Nanobody design against the Treponema UPF0235 protein DIC34_03085

Target, UPF0235 protein DIC34_03085 from an unclassified Treponema: MISMNQAGDRVLLEVKVVPSASRTEIVGEKDGKLRVRVAAAPEDGKANLELRTFFAKLLGCSKSAAELVRGEKSRIKTLAFPASAAERLQALIGISDTVPPLIHRIEKA

Starting binder, a nanobody (VHH): QVQLVESGGGLVQAGGSLRLSCAASGFTIYDEAVWWYRQAPGKEREWVAAILAEYGRAWYADSVKGRFTISRDNAKNTVYLQMNSLKPEDTAVYYCNVKGEPSGGPYQDYWGQGTQVTVSA

Predicted complex (target, then binder):
């Protein structure tokens, strides 16, 4: 249900942004993506910053280490985190995940 | 100095309850996620619950969902794990964890010393 890949020394997480007037929160999964409610439009830089901040805090990495690598203006976004975040991401996926996560190194940096 | 101190463990009969505390010093838990893990003898450490303190959002492992509740008191810089309907398989040393930064330092992984929970049949 949740797709996660490790890329080089980083792990990738695909999210679907759900627009909301309320605080950021994980609200489930759909189509193999983690659904995250954000109080900003998906195409807005504010939503991108909010997502990076939210996951950096949750996973225990710096905000600069939580990068948006795809989907800057899309509801479907890909975030990259340090490899050290993989265990915590797997724990969260394990709560609602019936599909094994993929963990692979990205060959380019 | 960054520190986490767990307390509240003990011996309890099955069906009983305990409340664990994770007190933080040297940083503010409001800005962090606090994770609870447990480790039984001869087993790997496993995740139990997590809370993102700013938002108050909590997540639970399936094995404890509905029985355990994680909460925080930001004024006391403390996270709690309320454990109800305890079972012998909940017997373990319970650890809290935060990845944070000491003043001016890089992000580091901080663990408490652990608190023993023993659930008798």
């Amino acid at each position: 249900m949740i797709s996660m890949n490790q890329a080089g020394d980083r792990v990738l997480l695909e999210v679907k942004v759900v627009p909301s007037a309320s605080r950021t929160e994980i609200v489930g999964e759909k189509d193999g993506k983690l659904r995250v409610r954000v109080a900003a439009a998906p195409e807005d830089g504010k939503a991108n910053l909010e997502l990076r901040t939210f996951f950096a805090k949750l996973l225990g990495c710096s905000k600069s280490a939580a990068e948006l690598v795809r989907g800057e203006k899309s509801r479907i976004k890909t975030l990259a985190f340090p490899a050290s975040a993989a265990e915590r991401l797997q724990a969260l996926i394990g709560i609602s995940d019936t599909v094994p996560p993929l963990i692979h190194r990205i060959e380019k940096a | 100095q960054v520190q986490l101190v767990e307390s509240g463990g003990g011996l309890v009969q099955a069906g009983g309850s305990l409340r664990l505390s994770c007190a933080a010093s040297g940083f503010t838990i409001y800005d962090e996620a606090v994770w609870w893990y447990r480790q039984a003898p001869g087993k790997e450490r496993e995740w139990v619950a997590a809370i993102l303190a700013e938002y108050g959002r909590a997540w639970y492992a399936d094995s404890v969902k509905g029985r355990f509740t994680i909460s925080r008191d930001n004024a006391k810089n403390t996270v709690y794990l309320q454990m109800n309907s305890l079972k012998p398989e909940d017997t373990a040393v319970y650890y809290c964890n935060v990845k944070g930064e000491p003043s001016g330092g890089p992000y580091q992984d901080y663990w408490g010393q652990g608190t023993q929970v023993t659930v008798s049949a």

The site on the target comprised a helical stretch from Glu50 to Leu59, the following loop from Gly60 to Ser62, a helical stretch from Ser84 to Leu92, and a loop and strand from Arg23 to Ile26. All structures and binding effects described here were computed, and none was measured in a laboratory. Residues are numbered sequentially along each chain, without an antibody numbering scheme. Mutations are always in the binder, and each variant was made from the best design so far and compared with it.

N97W replaced the binder's Asn97, a CDR3 residue that hydrogen-bonded to the target's Arg88. When the mutation was modeled, the complex was strongly destabilized. The variant could not be placed on the target with confidence. Tryptophan probably had too little room beside Arg88, and it lacks the amide oxygen with which asparagine can accept a hydrogen bond from arginine.

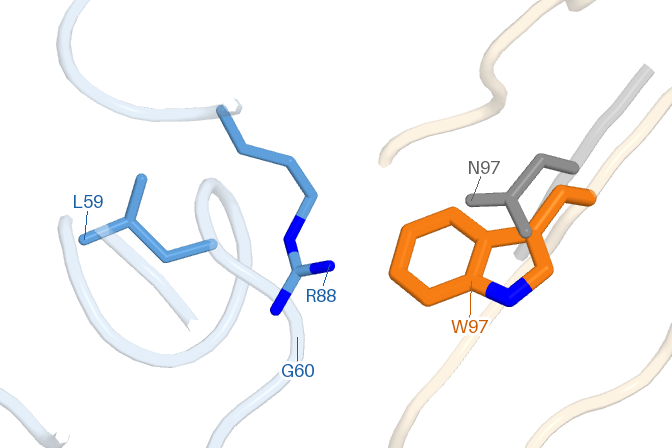
N97W near the target's Leu59, Gly60 and Arg88, with the old side chain in gray, the new one in orange and target residues in blue. Dashes in these pictures mark polar contacts in a single prediction; the text counts only contacts that most of the models share.

L52I and Y55R were made together in CDR2. Leu52 had rested against the target's Phe54, Lys57 and Leu58, and Tyr55 against its Arg23 and Phe54. The pair was predicted to be a setback, and the binding mode became uncertain. Isoleucine branches closer to the backbone than leucine and may have fitted less well, while arginine would bring positive charge near the target's Arg23. Either could have been responsible.

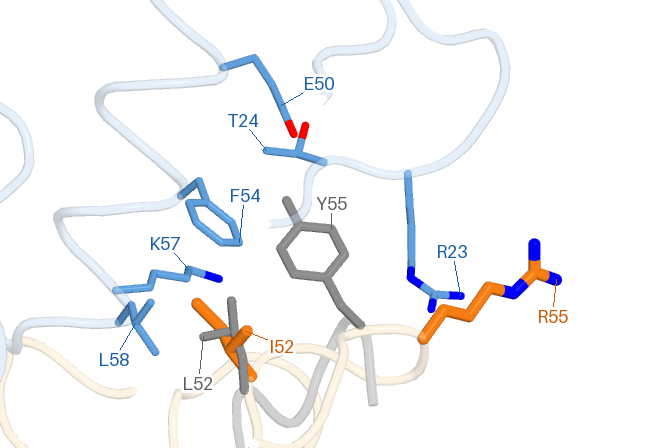
L52I and Y55R with the target's Arg23, Thr24, Glu50, Phe54, Lys57 and Leu58.

D31S changed a CDR1 aspartate that only grazed the target's Lys57, and the accompanying L52V changed the leucine lying against Phe54, Lys57 and Leu58. Relative to the starting design, the variant was predicted to be a poorer binder. No reliable arrangement of the complex emerged. Valine may have been too short to cover the hydrophobic patch, although the loss of a negative charge near Lys57 could also have contributed.

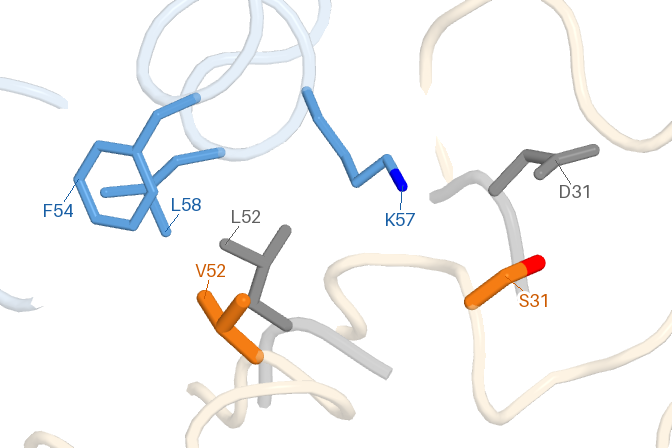
D31S and L52V beside the target's Phe54, Lys57 and Leu58.

L52S changed the same leucine alone, at its seat on the target's Phe54, Lys57 and Leu58. Its effect on binding was evaluated, and the computed call was strongly unfavorable. The model no longer settled on a way of docking. A small, polar serine would leave Phe54 and Leu58 poorly covered, which suggested that the binder depended on nonpolar bulk here.

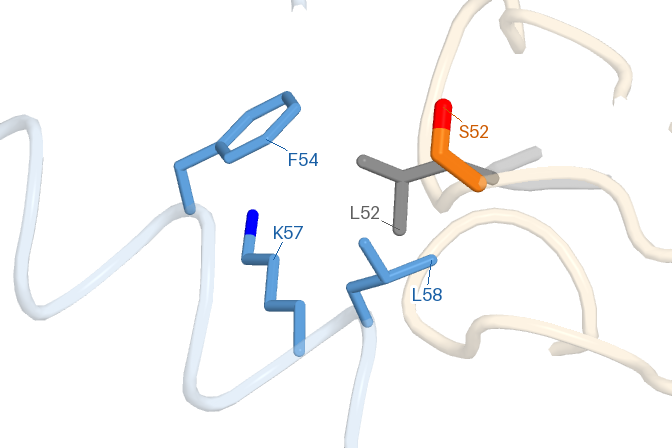
L52S laid onto the earlier design's pose, with the target's Phe54, Lys57 and Leu58.

Y55R was next paired with V98I. Tyr55 had lain against the target's Arg23 and Phe54, whereas Val98 in CDR3 had no consistent contact with the target. Together the mutations were predicted to disfavor binding heavily, and the binder's placement was unresolved. Both variants carrying Arg55 had now done poorly, consistent with a need for the tyrosine ring, but neither isolated that mutation.

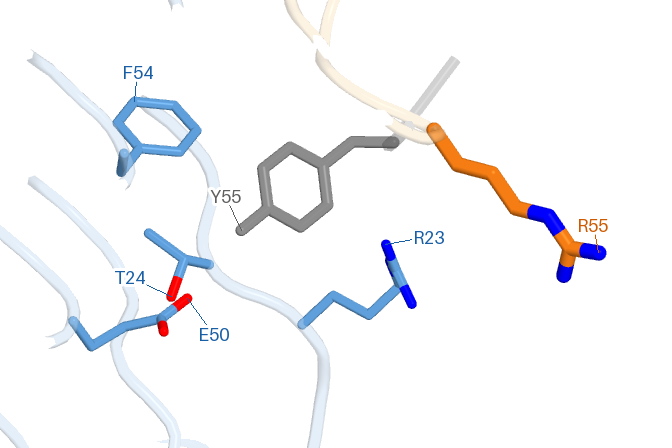
Y55R laid onto the earlier design's pose, with the target's Arg23, Thr24, Glu50 and Phe54.

K99E and Y107P both altered CDR3. Lys99 had run alongside the target's Gly60 and Arg88 and hydrogen-bonded to the backbone of Ser84, while Tyr107 covered Gly60, Cys61 and Ser62. The variant's predicted affinity came out far behind, with no dependable model of the complex. Glutamate cannot donate a hydrogen bond to a backbone carbonyl, and proline may have distorted the loop; the two effects could not be separated.

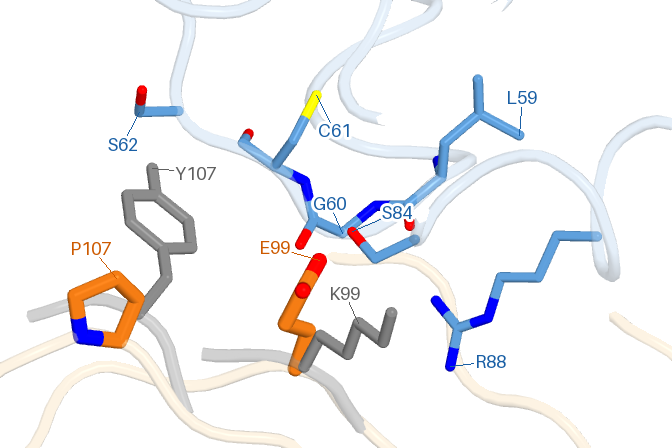
K99E and Y107P laid onto the earlier design's pose, with the target's Leu59 to Ser62, Ser84 and Arg88.

R57L replaced a CDR2 arginine that lay against the target's Glu25 and formed a salt bridge with it. In the same variant, Y107V replaced the tyrosine over Gly60, Cys61 and Ser62. When these were modeled, the complex was stabilized, and this became the best design so far. Leu57 met the target's Phe54, and Val107 stayed against Cys61 and Ser62. The binder's Tyr55 also reached Thr24, and its Glu101 reached Ser62. Extra hydrophobic cover for Phe54 may have outweighed the lost salt bridge, though the gain could not be assigned to either mutation.

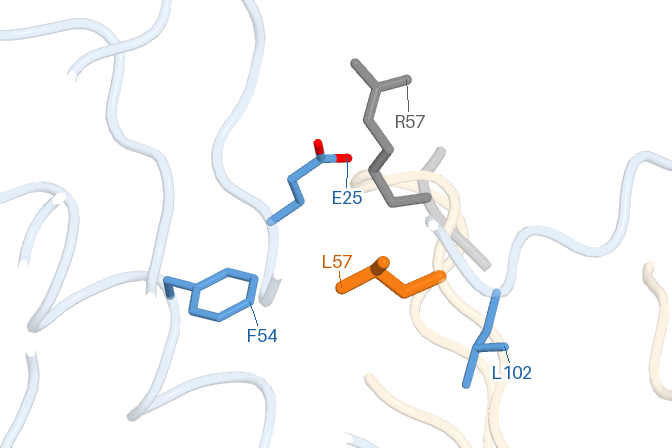
R57L with the target's Glu25, Phe54 and Leu102.

V34M changed a CDR1 valine that made no lasting contact with the target. The prediction marked it as a likely setback. Met34 did not engage the target either, but the binder shifted, and its Trp35 lost a hydrogen bond to the backbone of the target's Leu58. Position 34 usually points into a nanobody's core, so the longer side chain may have disturbed its neighbor from within.

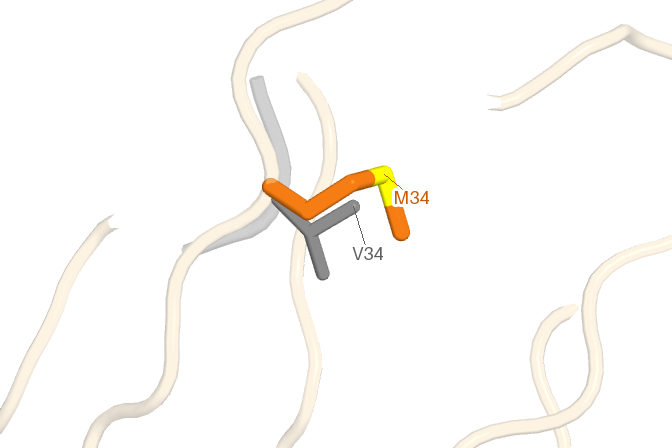
V34M, with no target residue close enough to be drawn.

E32H changed another CDR1 residue with no regular target contact. Relative to the best design so far, it made the nanobody a better predicted binder, and it was carried forward. His32 also stayed clear of the target, but the binder settled differently, bringing its framework Trp47 against the target's Leu92 and its Leu52 back against Lys57. The benefit was presumably indirect, and the contacts did not reveal what caused the shift.

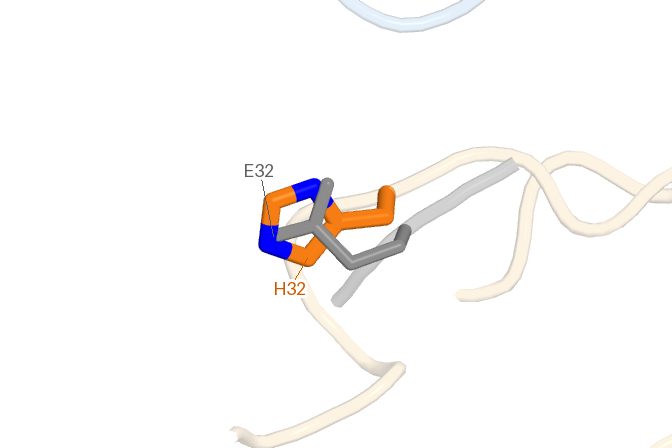
E32H, with no target residue near enough to be shown.

L52V was then combined with Y55S. Leu52 sat on the target's Phe54, Lys57 and Leu58, and Tyr55 by now touched Arg23, Thr24 and Phe54 and hydrogen-bonded to Glu50. The computed verdict on the pair was strongly unfavorable. No well-defined complex was found. Shrinking both side chains probably stripped much of the cover from Phe54, and serine would be too short to reach Glu50.

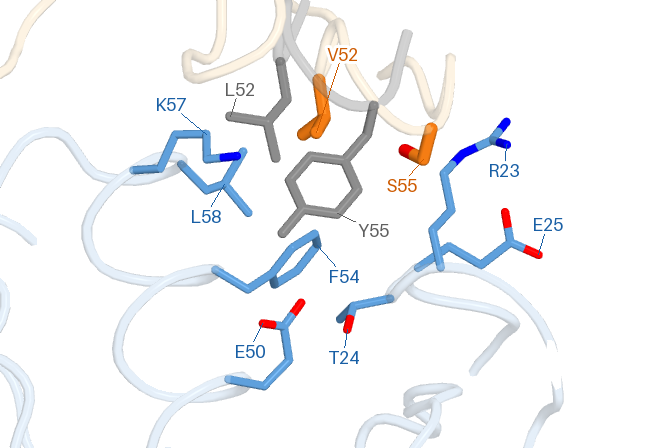
L52V and Y55S with the target's Arg23 to Glu25, Glu50, Phe54, Lys57 and Leu58.

Y55H changed only the tyrosine that bonded to the target's Glu50 and touched Arg23, Thr24 and Phe54. This CDR2 mutation was predicted to disfavor binding. His55 made a backbone hydrogen bond with Arg23, and the binder's Trp59 gained contact with the target's Ile26, but the tyrosine's interactions were gone. A smaller, more polar ring apparently could not span Phe54 and Glu50 as tyrosine had.

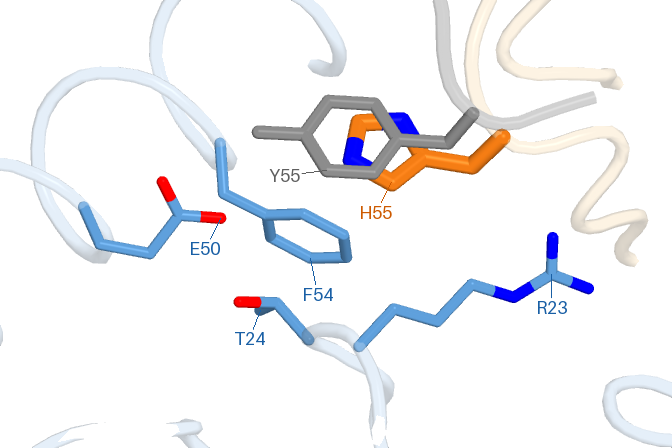
Y55H among the target's Arg23, Thr24, Glu50 and Phe54.

D31R and E54R replaced two acidic binder residues near the target's Lys57: Asp31 had brushed it, and Glu54 in CDR2 had formed a salt bridge with it. The modeled affinity fell far behind that of the best design so far. The binder's position could not be established. Reversing both charges removed the salt bridge and probably set up repulsion with the lysine, though each mutation's share was unknown.

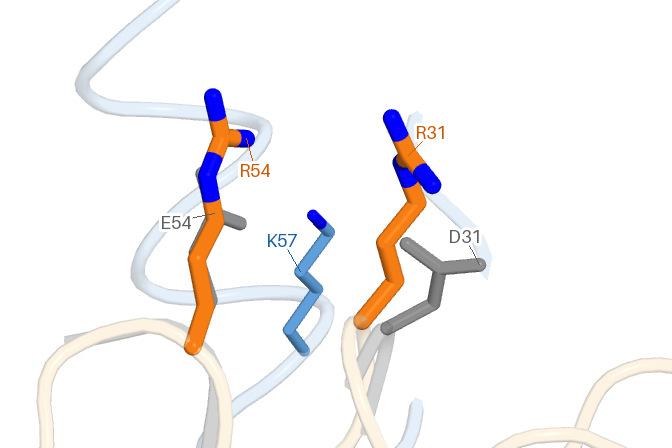
D31R and E54R laid onto the earlier design's pose, with the target's Lys57.

L52D and K99Y altered separate parts of the interface. Leu52 had covered the target's Phe54, Lys57 and Leu58, while Lys99 lay along Gly60 and Arg88, close to that arginine's positive charge. When the pair was modeled, the complex was greatly destabilized, and no trustworthy docking remained. Burying aspartate against a hydrophobic patch is costly, and given the L52S result this could have been enough by itself. Little could be concluded about Tyr99.

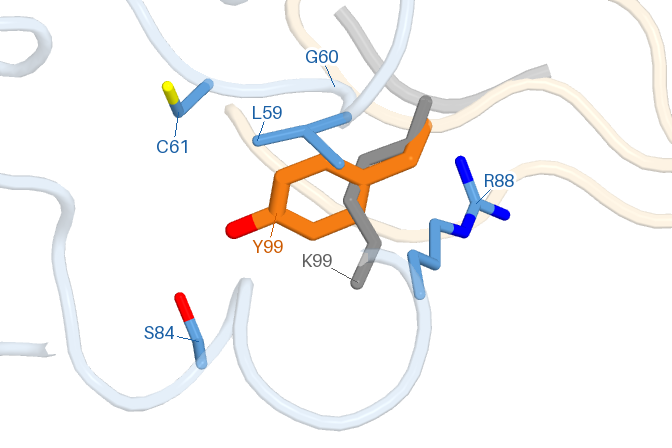
K99Y laid onto the earlier design's pose, with the target's Leu59 to Cys61, Ser84 and Arg88.

K99R changed that same lysine beside the target's Gly60 and Arg88. It was predicted to be an improvement and was kept. Arg99 retained those contacts and restored the hydrogen bond to the backbone of Ser84, which the lysine had made in the starting design. The binder's Asp109 formed a salt bridge with Arg88 and its Trp59 touched Ile26, while its Glu101 and Val107 let go of Ser62. Arginine's longer reach and additional donor groups probably suited the backbone, and Asp109 may have offset the positive charge shared with Arg88.

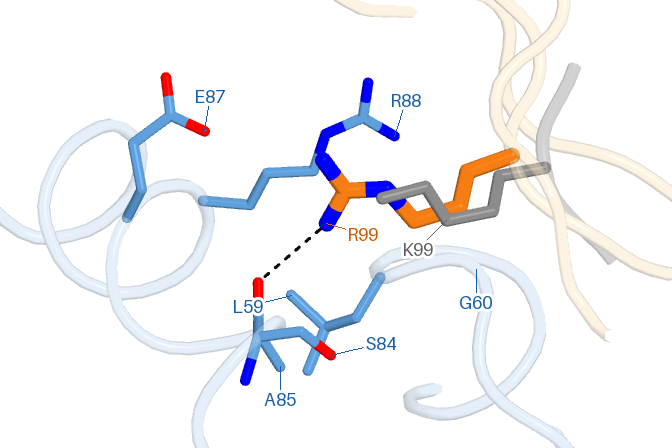
K99R with the target's Leu59, Gly60, Ser84, Ala85, Glu87 and Arg88.

L52R put arginine in place of the leucine against the target's Phe54, Lys57 and Leu58. Relative to the best design so far, it gave a much poorer binder in the prediction. Arg52 still touched Lys57 and Leu58, but it lost Phe54 and brought its positive charge close to the lysine's. As with serine, the likely problem was a polar group where the target offered a hydrophobic surface, here compounded by repulsion.

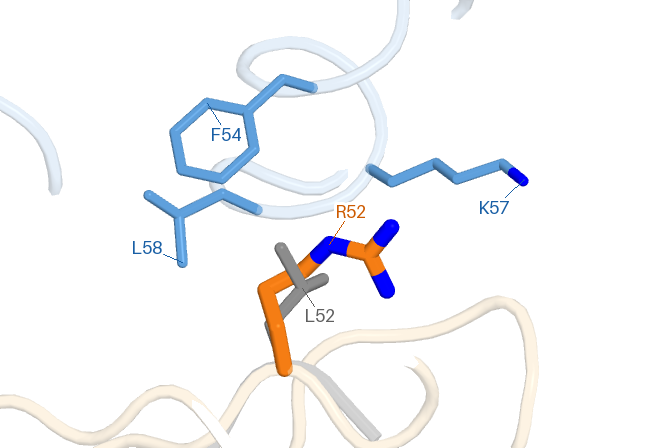
L52R against the target's Phe54, Lys57 and Leu58.

N97G removed the side chain that hydrogen-bonded to the target's Arg88. On evaluation, its computed effect on binding was strongly unfavorable. Gly97 made no persistent contact, and the losses spread: the binder's framework Tyr37 lost its hydrogen bond to Arg88, Trp35 lost its bond to the backbone of Leu58, and Trp59 left Ile26. With both tryptophan and glycine faring badly, asparagine appeared to supply the size and polarity that held Arg88 and the surrounding interface in place.

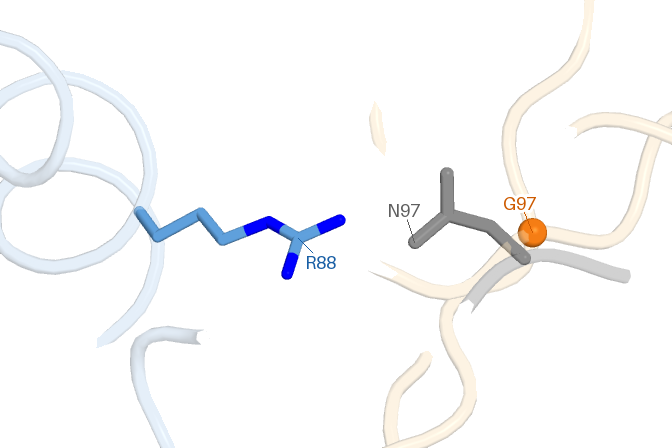
N97G next to the target's Arg88.

D109F replaced the CDR3 aspartate that formed a salt bridge with the target's Arg88. The mutation was expected from the model to disfavor binding sharply. Phe109 lay against Arg88, and the binder's Trp47 gained contact with Ile95. The binder's Arg99 moved away from Arg88, trading its hydrogen bond to the backbone of Ser84 for bonds to the backbone of Leu59 and Gly60. These new contacts seemingly could not replace a negative charge near the two arginines.

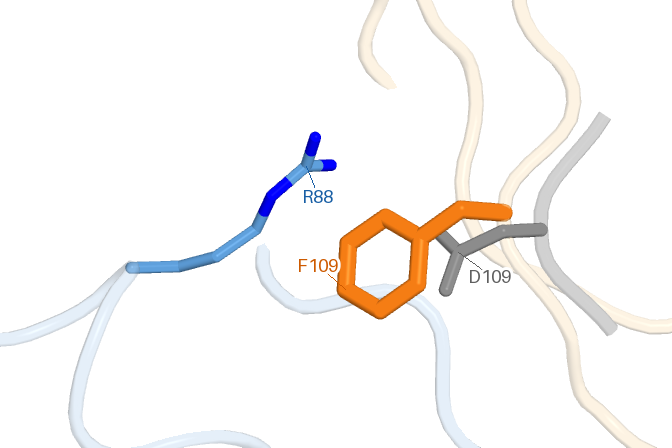
D109F next to the target's Arg88.

Y55G removed the tyrosine side chain, which in the best design so far hydrogen-bonded to the target's Glu50 and rested on Phe54. The variant's computed affinity came out well behind, by a large margin, and its orientation on the target was uncertain. Glycine offers neither ring nor hydroxyl and may also have loosened CDR2. Together with Y55H, this suggested that the whole tyrosine side chain was useful.

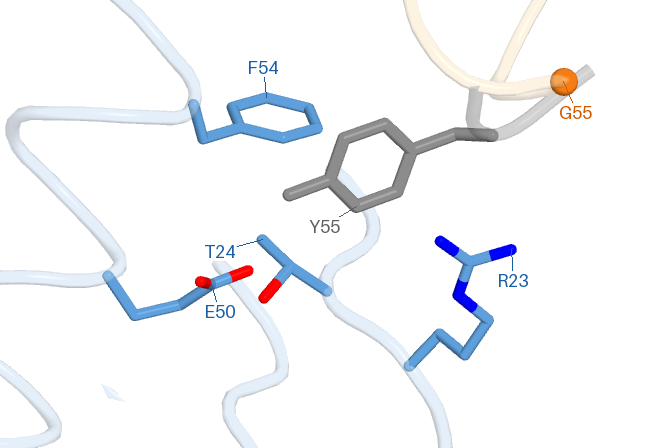
Y55G laid onto the earlier design's pose, with the target's Arg23, Thr24, Glu50 and Phe54.

E54Q and L57T were made together in CDR2. The binder's Glu54 had formed a salt bridge with the target's Lys57, and the binder's Leu57 had lain against Glu25 and Phe54. When they were modeled, the complex was destabilized. Gln54 kept a hydrogen bond to Lys57 without the charge pairing, and Thr57 only skimmed Thr24. Both changes plausibly weakened the interface, in unknown proportion.

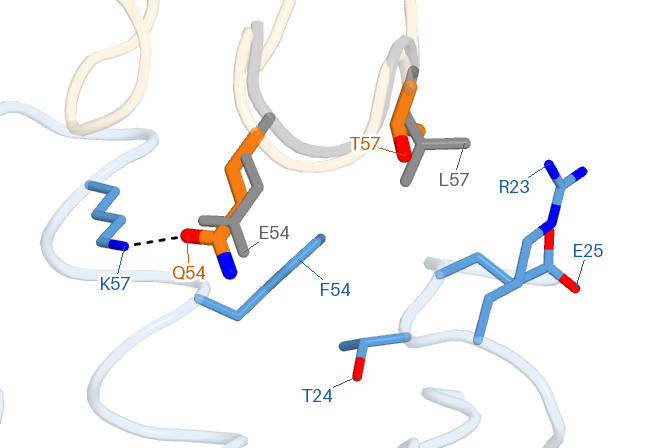
E54Q and L57T with the target's Arg23 to Glu25, Phe54 and Lys57.

The best design overall was the K99R variant, which carried E32H, R57L, K99R and Y107V. It was predicted to bind far better than the starting design, and its interface was modeled with confidence.

Final binder: QVQLVESGGGLVQAGGSLRLSCAASGFTIYDHAVWWYRQAPGKEREWVAAILAEYGLAWYADSVKGRFTISRDNAKNTVYLQMNSLKPEDTAVYYCNVRGEPSGGPVQDYWGQGTQVTVSA

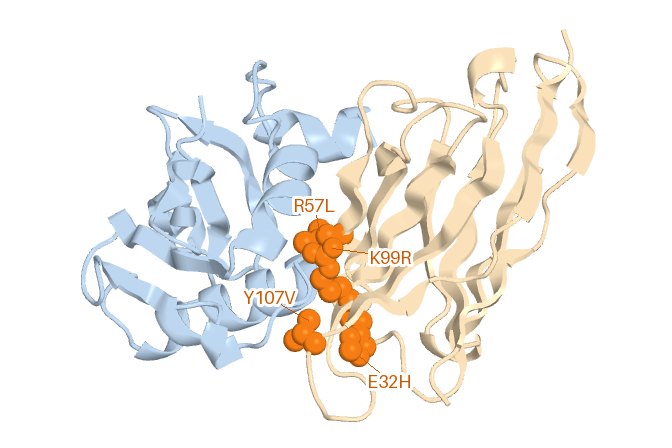
The whole final complex, with the target in pale blue, the binder in pale orange and the side chains that differ from the start as orange spheres.

The predictions favored a binder that covered the target's Phe54, Leu58 and Leu92 with nonpolar and aromatic side chains. On the binder, that meant leucine at 52 and tyrosine at 55, whose hydroxyl also reached the target's Glu50. Leucine at 57 joined this patch, although it was introduced only together with valine at 107. The binder's Ala33, Trp35, Trp47 and Trp59 completed the surface, with Trp35 also bonding to the backbone of Leu58, but these residues were never mutated.

Around the patch, the predictions favored polar partners for the target's basic residues. Its Arg88 was held by the binder's Asn97, Asp109 and the unmutated Tyr37, and its Lys57 paired with the binder's Glu54, a position tested only in double mutants. Arginine was preferred to lysine at binder position 99, where it reached the backbone of Ser84. Away from direct contact, histidine at 32 and valine at 34 were favored. The changes to avoid, on these predictions, were polar or charged residues at 52, smaller residues at 55, a bulky or absent side chain at 97, loss of the negative charge at 109, and added positive charge facing the target's Lys57.